A leucine near the end of the target chain stood out in this site, lying exposed on a strand with side chains from two binder helices gathered around it. The target was a bacterial calcium-binding protein, and the binder a 66-residue minibinder. All structures here were predicted, and every verdict on binding was computed from those models rather than measured.

Target sequence: MGISMRRALIAALLLGGALLGSTAPAAAQPFVGTAGADRVLGTAGDDVVHLRGGADRARTREGDDLVHGGDGADRLRGGRGDDRLHGGAGWDLLVGAAGADRIHAGPQADVVRPGTGADRVRLGRGDDEVLLEPDGAVDVIRCGSGRDVVVALPELEEHDVLIGCERVEFLSIEA

Starting binder sequence: DLLNTRYFYRLFRNAGPREANRTLARFFIAMRRSQDREDYDRFDRYHRKFRLFKRLLAEKERRRHR

Computed backbone of the complex, before any changes:
């Protein structure tokens, strides 16, 4: 059935260097936005999204996705999988969601919610906010320059690593 | 309703440190739920009140130290 043939094809691709001038086993489905406000819904596979300018919205769903917001106030959501989100310039909202995500907020005041999983966040320049939730995984947050605030729910998040962060605010949820 | 202006200021006026912290946590949860629903207009409204509540608390604390 298809499984046996697919394993043979994968082995052939890995062994056939000339045919594999590209570096990926399956090409990402790139989405290229416009200079205006765009809305992009990704696939269940690994996506590459370039939103360019404008106030854009992207949700890449499952897969290990790469999203560049570009200029403008963007709203980026990685979904499931290990995602890479780049806000770019503007006041961006970046949500890693599930998986081990890497988030670069960029300049200006951004809001980052890493989500669940072991995430790595670089806030860059500007007065940024990070919204940390309890999930048991260790996040690494590099605040960079500007007056940044990490807002955490203290019941579970004392294991997170904060580098160069000026203010940490612990919030208590009383259930 | 956390977005109701009269209720918002009542929460602020009545907030000792523990109640203020709980109110901020309620805004945090509301922002999270808005993000999960991809309701970015509601996220922005909760986020603005979250920041306003923190600013008002900081001003109140400065006045108490003067």
């Amino acid at each position: 059935m298809g499984i046996s043939m697919r394993r043979a094809l994968i082995a052939a691709l890995l062994l056939g260097g000339a045919l594999l001038g590209s570096t990926a086993p399956a090409a990402a489905q790139p989405f290229v936005g416009t200079a205006g406000a765009d809305r992009v819904l990704g696939t269940a596979g690994d996506d590459v999204v370039h939103l360019r300018g404008g106030a854009d919205r992207a949700r890449t769903r499952e897969g290990d996705d790469l999203v560049h917001g570009g200029d403008g106030a963007d709203r980026l959501r990685g979904g499931r999988g290990d995602d890479r989100l780049h806000g770019g310039a503007g006041w961006d909202l970046l949500v890693g969601a599930a998986g081990a995500d890497r988030i670069h907020a960029g300049p200006q005041a951004d809001v980052v919610r890493p989500g669940t999983g072991a995430d790595r966040v670089r806030l860059g320049r500007g007065d940024d906010e990070v919204l940390l939730e309890p999930d048991g995984a260790v996040d690494v947050i590099r605040c960079g320059s500007g007056r940044d605030v990490v807002v955490a729910l203290p019941e579970l998040e004392e294991h997170d690593v904060l580098i160069g962060c000026e203010r940490v605010e612990f919030l208590s949820i009383e259930a | 309703d956390l977005l109701n202006t009269r209720y918002f200021y009542r929460l602020f006026r009545n907030a000792g440190p523990r109640e203020a912290n709980r109110t901020l946590a309620r805004f945090f949860i509301a922002m999270r739920r808005s993000q999960d629903r991809e309701d970015y207009d509601r996220f922005d409204r909760y986020h603005r009140k979250f920041r306003l509540f923190k600013r008002l608390l900081a001003e109140k604390e400065r006045r108490r130290h003067r």

That leucine, the target's Leu171, belonged to a hydrophobic surface with Leu131, Val151, Leu153 and Ile173. Farther across the strands, the target's Leu93 and Val95 lay beside Arg57, Arg59, Arg75, Arg77 and Arg113. The binder met this face with its second and third helices and the loop between them. Each design below made one substitution in the best design so far and was compared with it.

## Design 1: position 28

The first substitution was Phe28 to Leu, in the binder's second helix, where the ring had rested against the target's Leu131, Val151, Leu153 and Leu171. Computed binding went down, and the starting design was retained. The complex could no longer be modelled reliably. Leucine is hydrophobic too, but it may have been too small to span this patch.

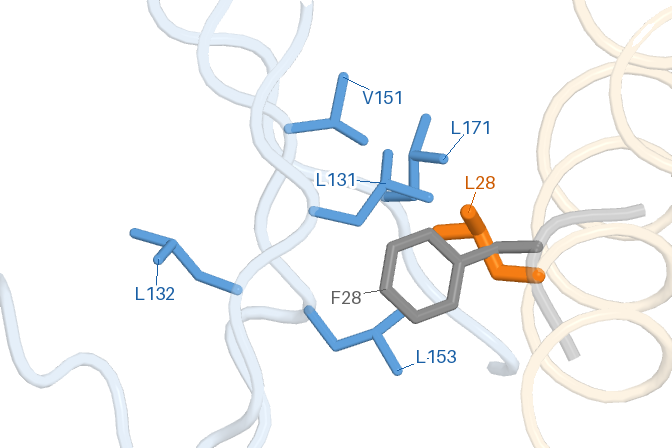
Phe28 to Leu near the target's Leu131, Val151, Leu153 and Leu171, with the old side chain gray, the new one orange and target residues blue. In every panel, a dashed line is a polar contact in that particular model; the description keeps to bonds found in a majority of the models.

## Design 2: position 33

Arg33 to Asp reversed a charge on the second helix, at a residue with no consistent contact with the target. The substitution was predicted to be beneficial and was carried forward. Asp33 made no lasting contact either, although the binder's His47 now leaned against the target's Glu129. The contacts hardly explain the gain; perhaps less positive charge suited an arginine-rich target surface.

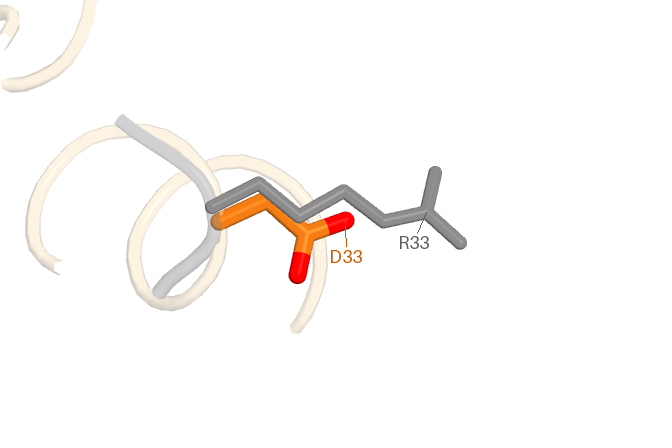
Arg33 to Asp, with no target residue near enough to be drawn.

## Design 3: position 22

Arg22 to Gln altered a second-helix residue that had lain against the target's Ile173. It was predicted to stabilize the complex, and this became the best design so far. Gln22 only grazed the target's Ser172, Ile173 and Glu174, but the binder's Asn21 gained a hydrogen bond to Ser172, and its Arg32 a salt bridge with the target's Glu133. The benefit may therefore have been indirect.

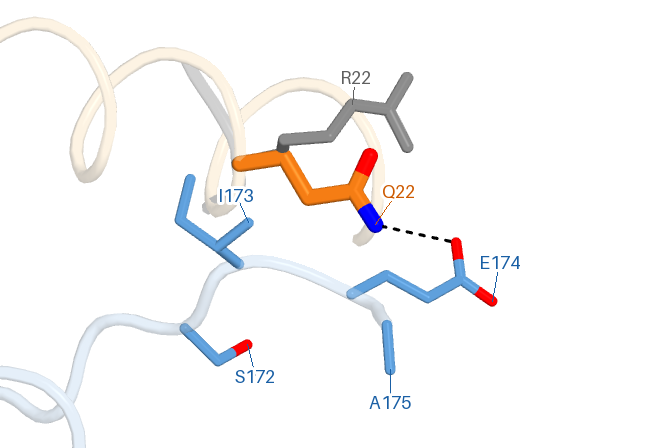
Arg22 to Gln beside the target's Ser172, Ile173, Glu174 and Ala175.

## Design 4: position 21

Asn21 to Ser shortened a binder residue that had touched the target's Leu171 and hydrogen-bonded to Ser172 and the backbone of Phe170. This was expected to hurt, so asparagine stayed. Serine kept only a bond to the Ser172 backbone, and the binder's Ile29 lost touch with the target's Ile173. The longer amide was probably needed to bridge both backbone sites.

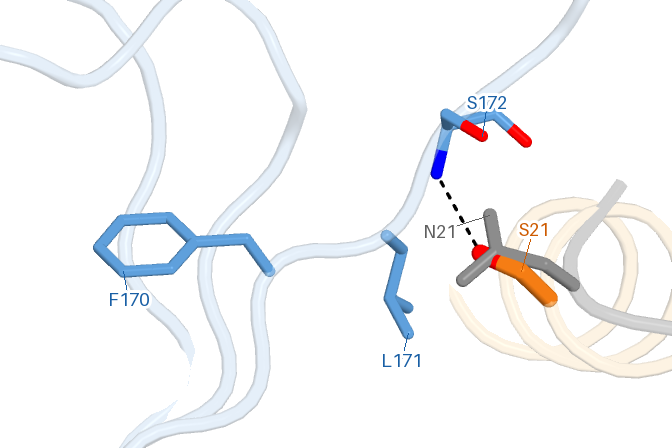
Asn21 to Ser alongside the target's Phe170, Leu171 and Ser172.

## Design 5: position 44

In the binder's third helix, Asp44 to Glu lengthened the partner of the target's Arg75 in a salt bridge. The substitution was predicted to be deleterious and was dropped. Glutamate formed the same bridge, so the contacts left the decline unexplained.

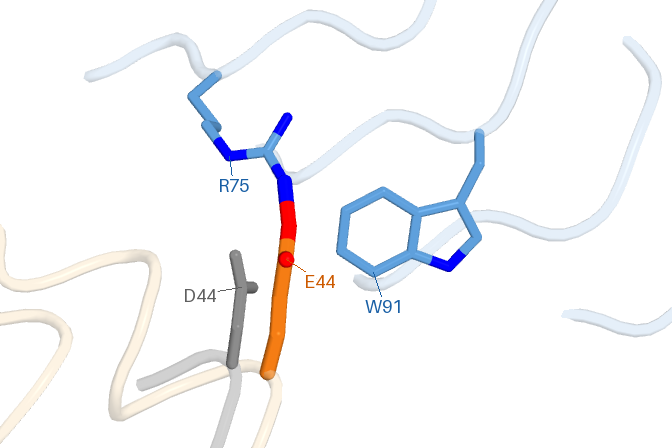
Asp44 to Glu with the target's Arg75 and Trp91.

## Design 6: position 38

Glu38 to Asp shortened an acid in the binder's loop that had lain against the target's Arg59 and Arg77, forming a salt bridge with Arg59. Computed binding fell, and glutamate was kept. Asp38 paired with both arginines but no longer nestled against them, and the binder's Tyr40 lost contact with the target's Leu93. The extra methylene of glutamate may have supplied useful packing and spacing.

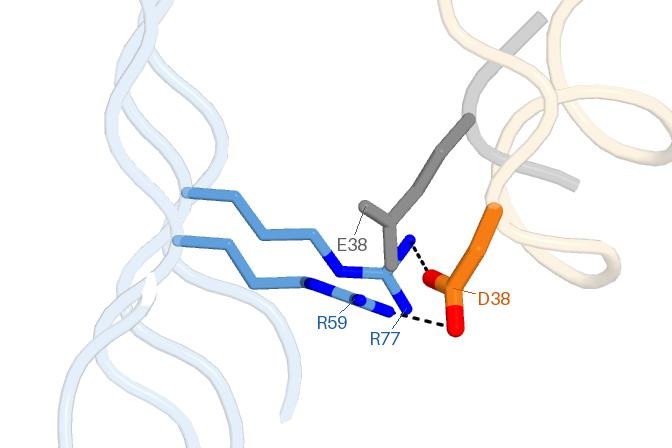
Asp38 and the original Glu38 near the target's Arg59 and Arg77.

## Design 7: position 36

Asp36 to Pro, toward the end of the second helix, replaced an acid paired with the target's Arg113. It was predicted to destabilize the complex severely and was discarded. No dependable binding arrangement emerged. Proline has neither a charge nor a backbone amide hydrogen, so loss of the salt bridge, distortion of the helix or both could have been responsible.

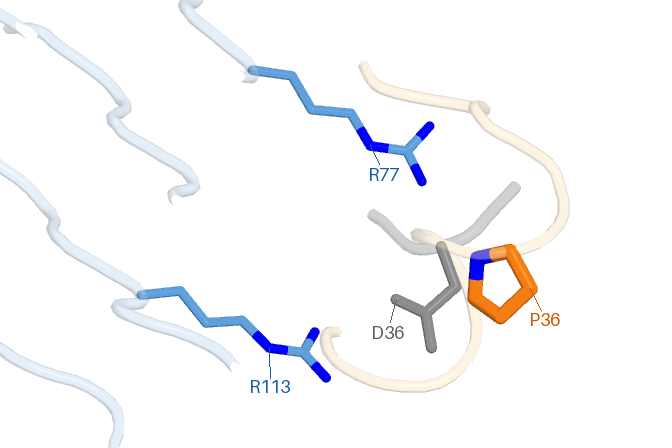
Asp36 to Pro near the target's Arg77 and Arg113.

## Design 8: position 38

Glu38 to Arg reversed the charge of the loop residue that sat against the target's Arg59 and Arg77. Computed binding dropped sharply, and the substitution was not kept. The binder's placement became uncertain, probably because a favorable ion pair had given way to repulsion among arginines.

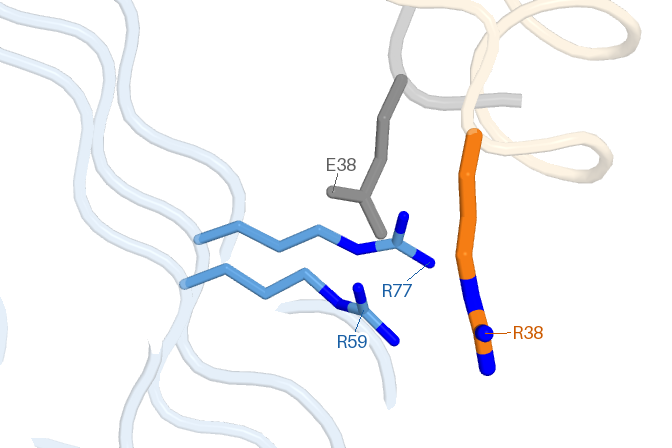
Glu38 to Arg facing the target's Arg59 and Arg77.

## Design 9: position 29

Ile29 to Trp enlarged a second-helix side chain that had fitted against the target's Leu153 and Ile173. The substitution was expected to hurt badly, and isoleucine remained. The prediction gave no trustworthy complex. The indole was plausibly too bulky for the space between the helix and the target.

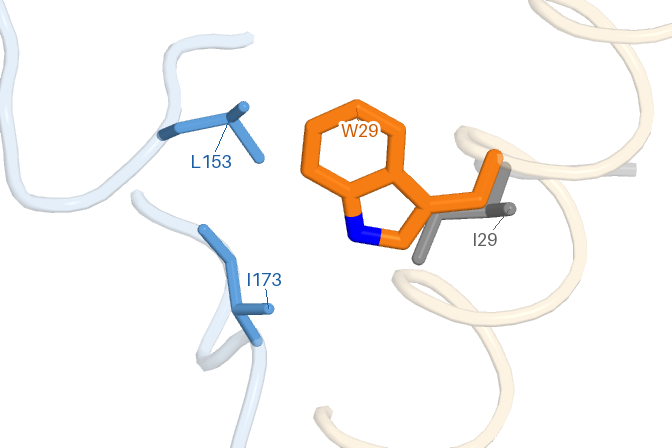
Ile29 to Trp next to the target's Leu153 and Ile173.

## Design 10: position 25

Ala25 to Pro changed a small binder residue tucked against the target's Leu171, Ser172 and Ile173. This was predicted to be strongly deleterious and was set aside. The model could not place the binder with confidence. Proline probably disrupted the second helix, and its ring may also have crowded a spot of close approach.

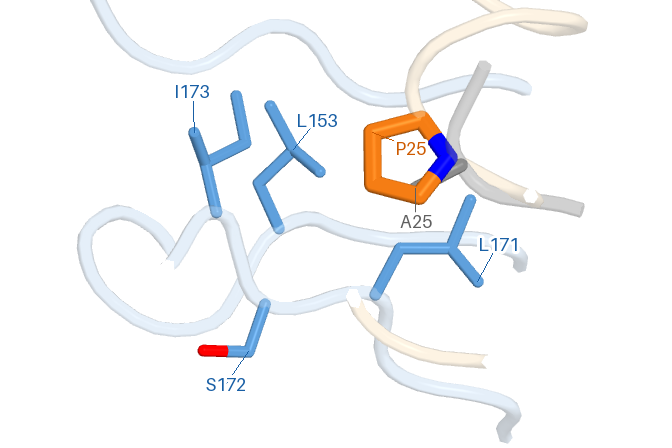
Ala25 to Pro by the target's Leu153, Leu171, Ser172 and Ile173.

## Design 11: position 28

Phe28 to Tyr added a hydroxyl to the binder ring that touched the target's Leu131, Glu133, Val151, Leu153 and Leu171. It was predicted to destabilize the complex, so phenylalanine stayed. Tyrosine kept the hydrophobic contacts and hydrogen-bonded to the backbone of the target's Leu132, but the Glu133 contact vanished, as did that between the binder's Tyr40 and the target's Arg57. The new bond may not have repaid the cost of burying a polar group.

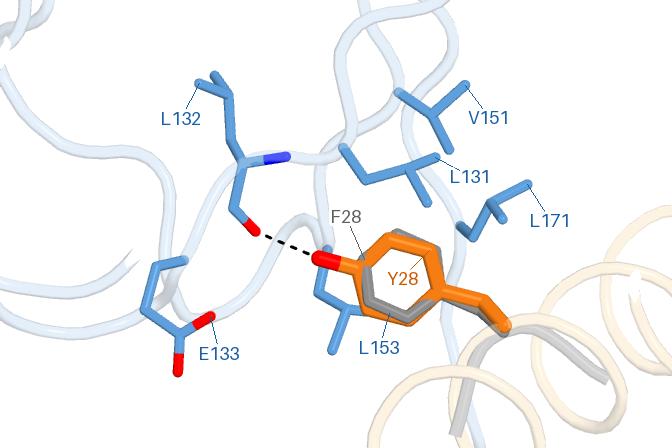
Phe28 to Tyr among the target's Leu131, Leu132, Glu133, Val151, Leu153 and Leu171.

## Design 12: position 9

Tyr9 to Phe removed a hydroxyl from the binder's first helix, at a residue that had no regular contact with the target. The substitution was predicted to be neutral and was not adopted. Phe9 also stayed clear of the interface, which probably accounted for the lack of effect.

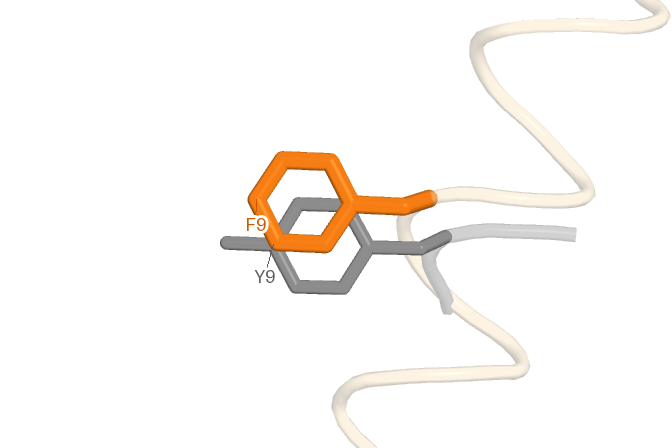
Tyr9 to Phe, with no target residue within drawing distance.

## Design 13: position 35

Gln35 to Leu replaced a second-helix residue that had touched the target's Val95 and Arg113, hydrogen-bonding to Arg113 and, through its own backbone, to Arg77. Computed binding went up greatly, making this the best design so far. Leucine gave up the hydrogen bond to Arg113 but kept the other contacts and also reached the target's Leu93. Elsewhere, the binder's Arg51 gained a salt bridge with the target's Glu129, while Asn21 lost one of its bonds to Ser172. A nonpolar side chain probably matched Leu93, Val95 and the aliphatic stem of Arg113 better than an amide did.

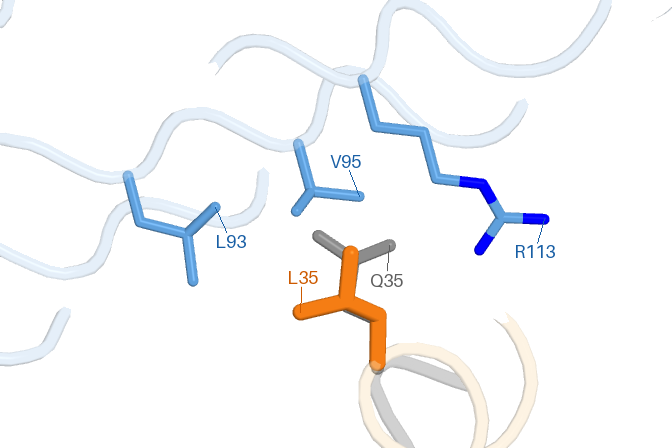
Gln35 to Leu against the target's Leu93, Val95 and Arg113.

## Design 14: position 22

Gln22 to Trp changed a binder residue that by now touched the target's Glu174 and Ala175 and hydrogen-bonded to the Glu174 backbone. Computed binding was essentially unchanged, and glutamine stayed. Tryptophan lay against Ile173 and Glu174 without that bond, and the binder's Asn21 regained its bond to Ser172. Meanwhile, its Ala25 lost contact with Leu171 and Ser172, and its Arg51 parted from Glu129. Gains and losses seemed to cancel.

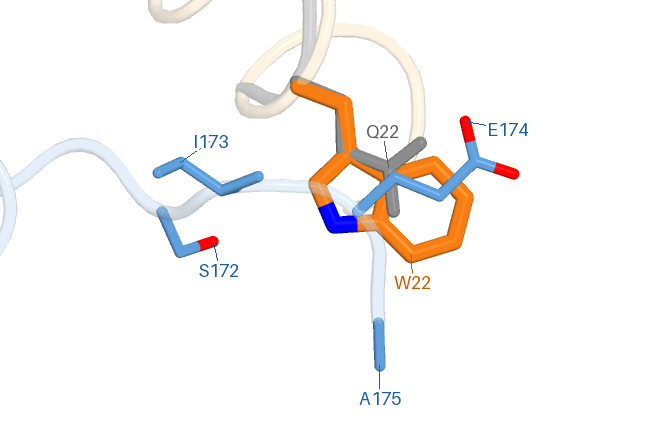
Gln22 to Trp beside the target's Ser172, Ile173, Glu174 and Ala175.

## Design 15: position 25

Ala25 to Ile put a branched side chain where the binder's methyl group had met the target's Leu171, Ser172 and Ile173. It was predicted to destabilize the complex greatly and was rejected. Isoleucine added contact with the target's Leu153, and the binder's Phe43 reached Leu131. However, the binder's Asn21 lost Leu171 and its bond to the Phe170 backbone, and Gln22 lost its bond to the Glu174 backbone. The extra bulk probably wedged this end of the helix away from the target.

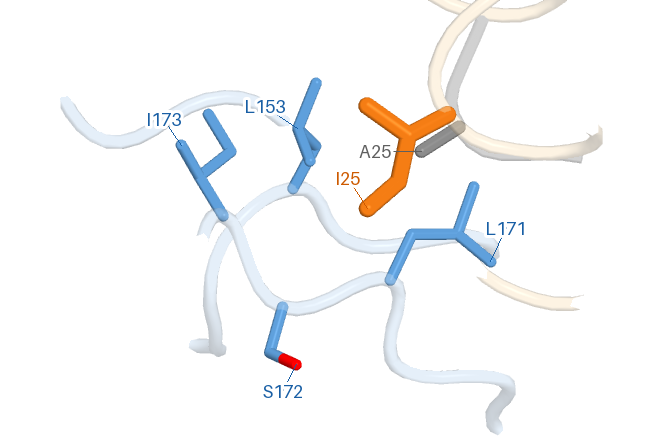
Ala25 to Ile near the target's Leu153, Leu171, Ser172 and Ile173.

## Design 16: position 44

Asp44 to Glu was tried with Leu35 now in the binder, again replacing the acid paired with the target's Arg75. This time it was predicted to be neutral, and aspartate was retained. The salt bridge persisted. Glutamate thus offered no predicted advantage in either setting, and the contacts did not show why its earlier penalty had disappeared.

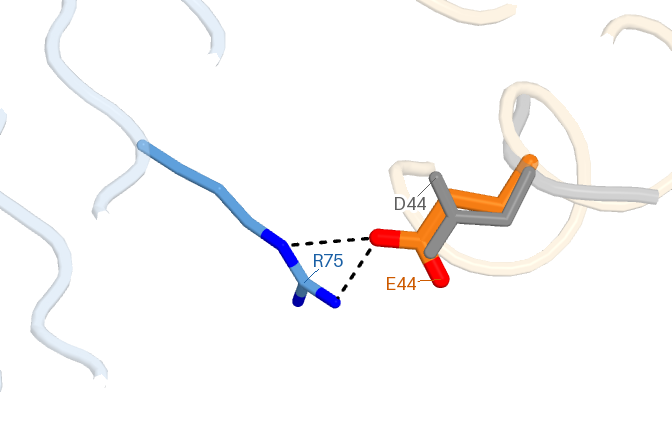
Asp44 to Glu opposite the target's Arg75.

## What the predictions favored

The best design overall was design 13, which carried Arg22 to Gln, Arg33 to Asp and Gln35 to Leu. Its computed binding was far better than that of the starting design, and its interface was modelled with confidence.

Final binder sequence: DLLNTRYFYRLFRNAGPREANQTLARFFIAMRDSLDREDYDRFDRYHRKFRLFKRLLAEKERRRHR

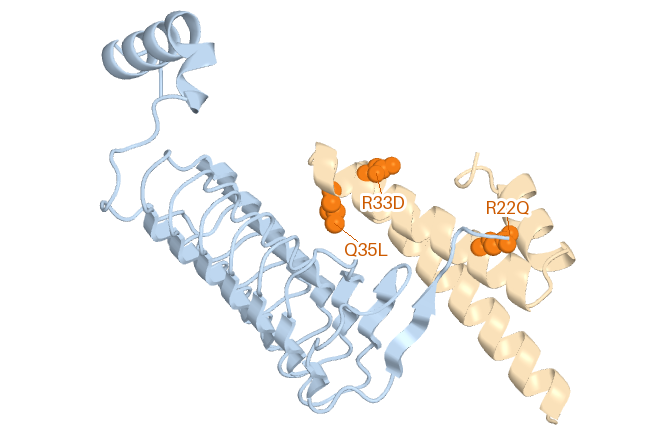
The whole final complex, with the target pale blue, the binder pale orange and the side chains that differ from the start shown as orange spheres.

The predictions favored closely fitted hydrophobic side chains along the binder's second helix: phenylalanine at 28 over the target's Leu131, Val151, Leu153 and Leu171, a small alanine at 25, isoleucine at 29, and leucine at 35 over the target's Leu93 and Val95. The binder's Leu24, Tyr40, Phe43 and Phe50 extended this packing but were never varied.

Among polar binder residues, the models favored Asn21 against the target's backbone and acids facing its arginines: Asp36 for Arg113, Glu38 for Arg59 and Arg77, and Asp44 for Arg75. The binder's Arg32, Arg51 and Lys54 paired with target glutamates, though these too went untested. Glutamine or tryptophan served at position 22, and aspartate was preferred to arginine at 33.

The predictions argued against proline at 25 or 36, added bulk at 25 or 29, leucine or tyrosine at 28, shorter side chains at 21 or 38, and a positive charge at 38 beside the target's arginines.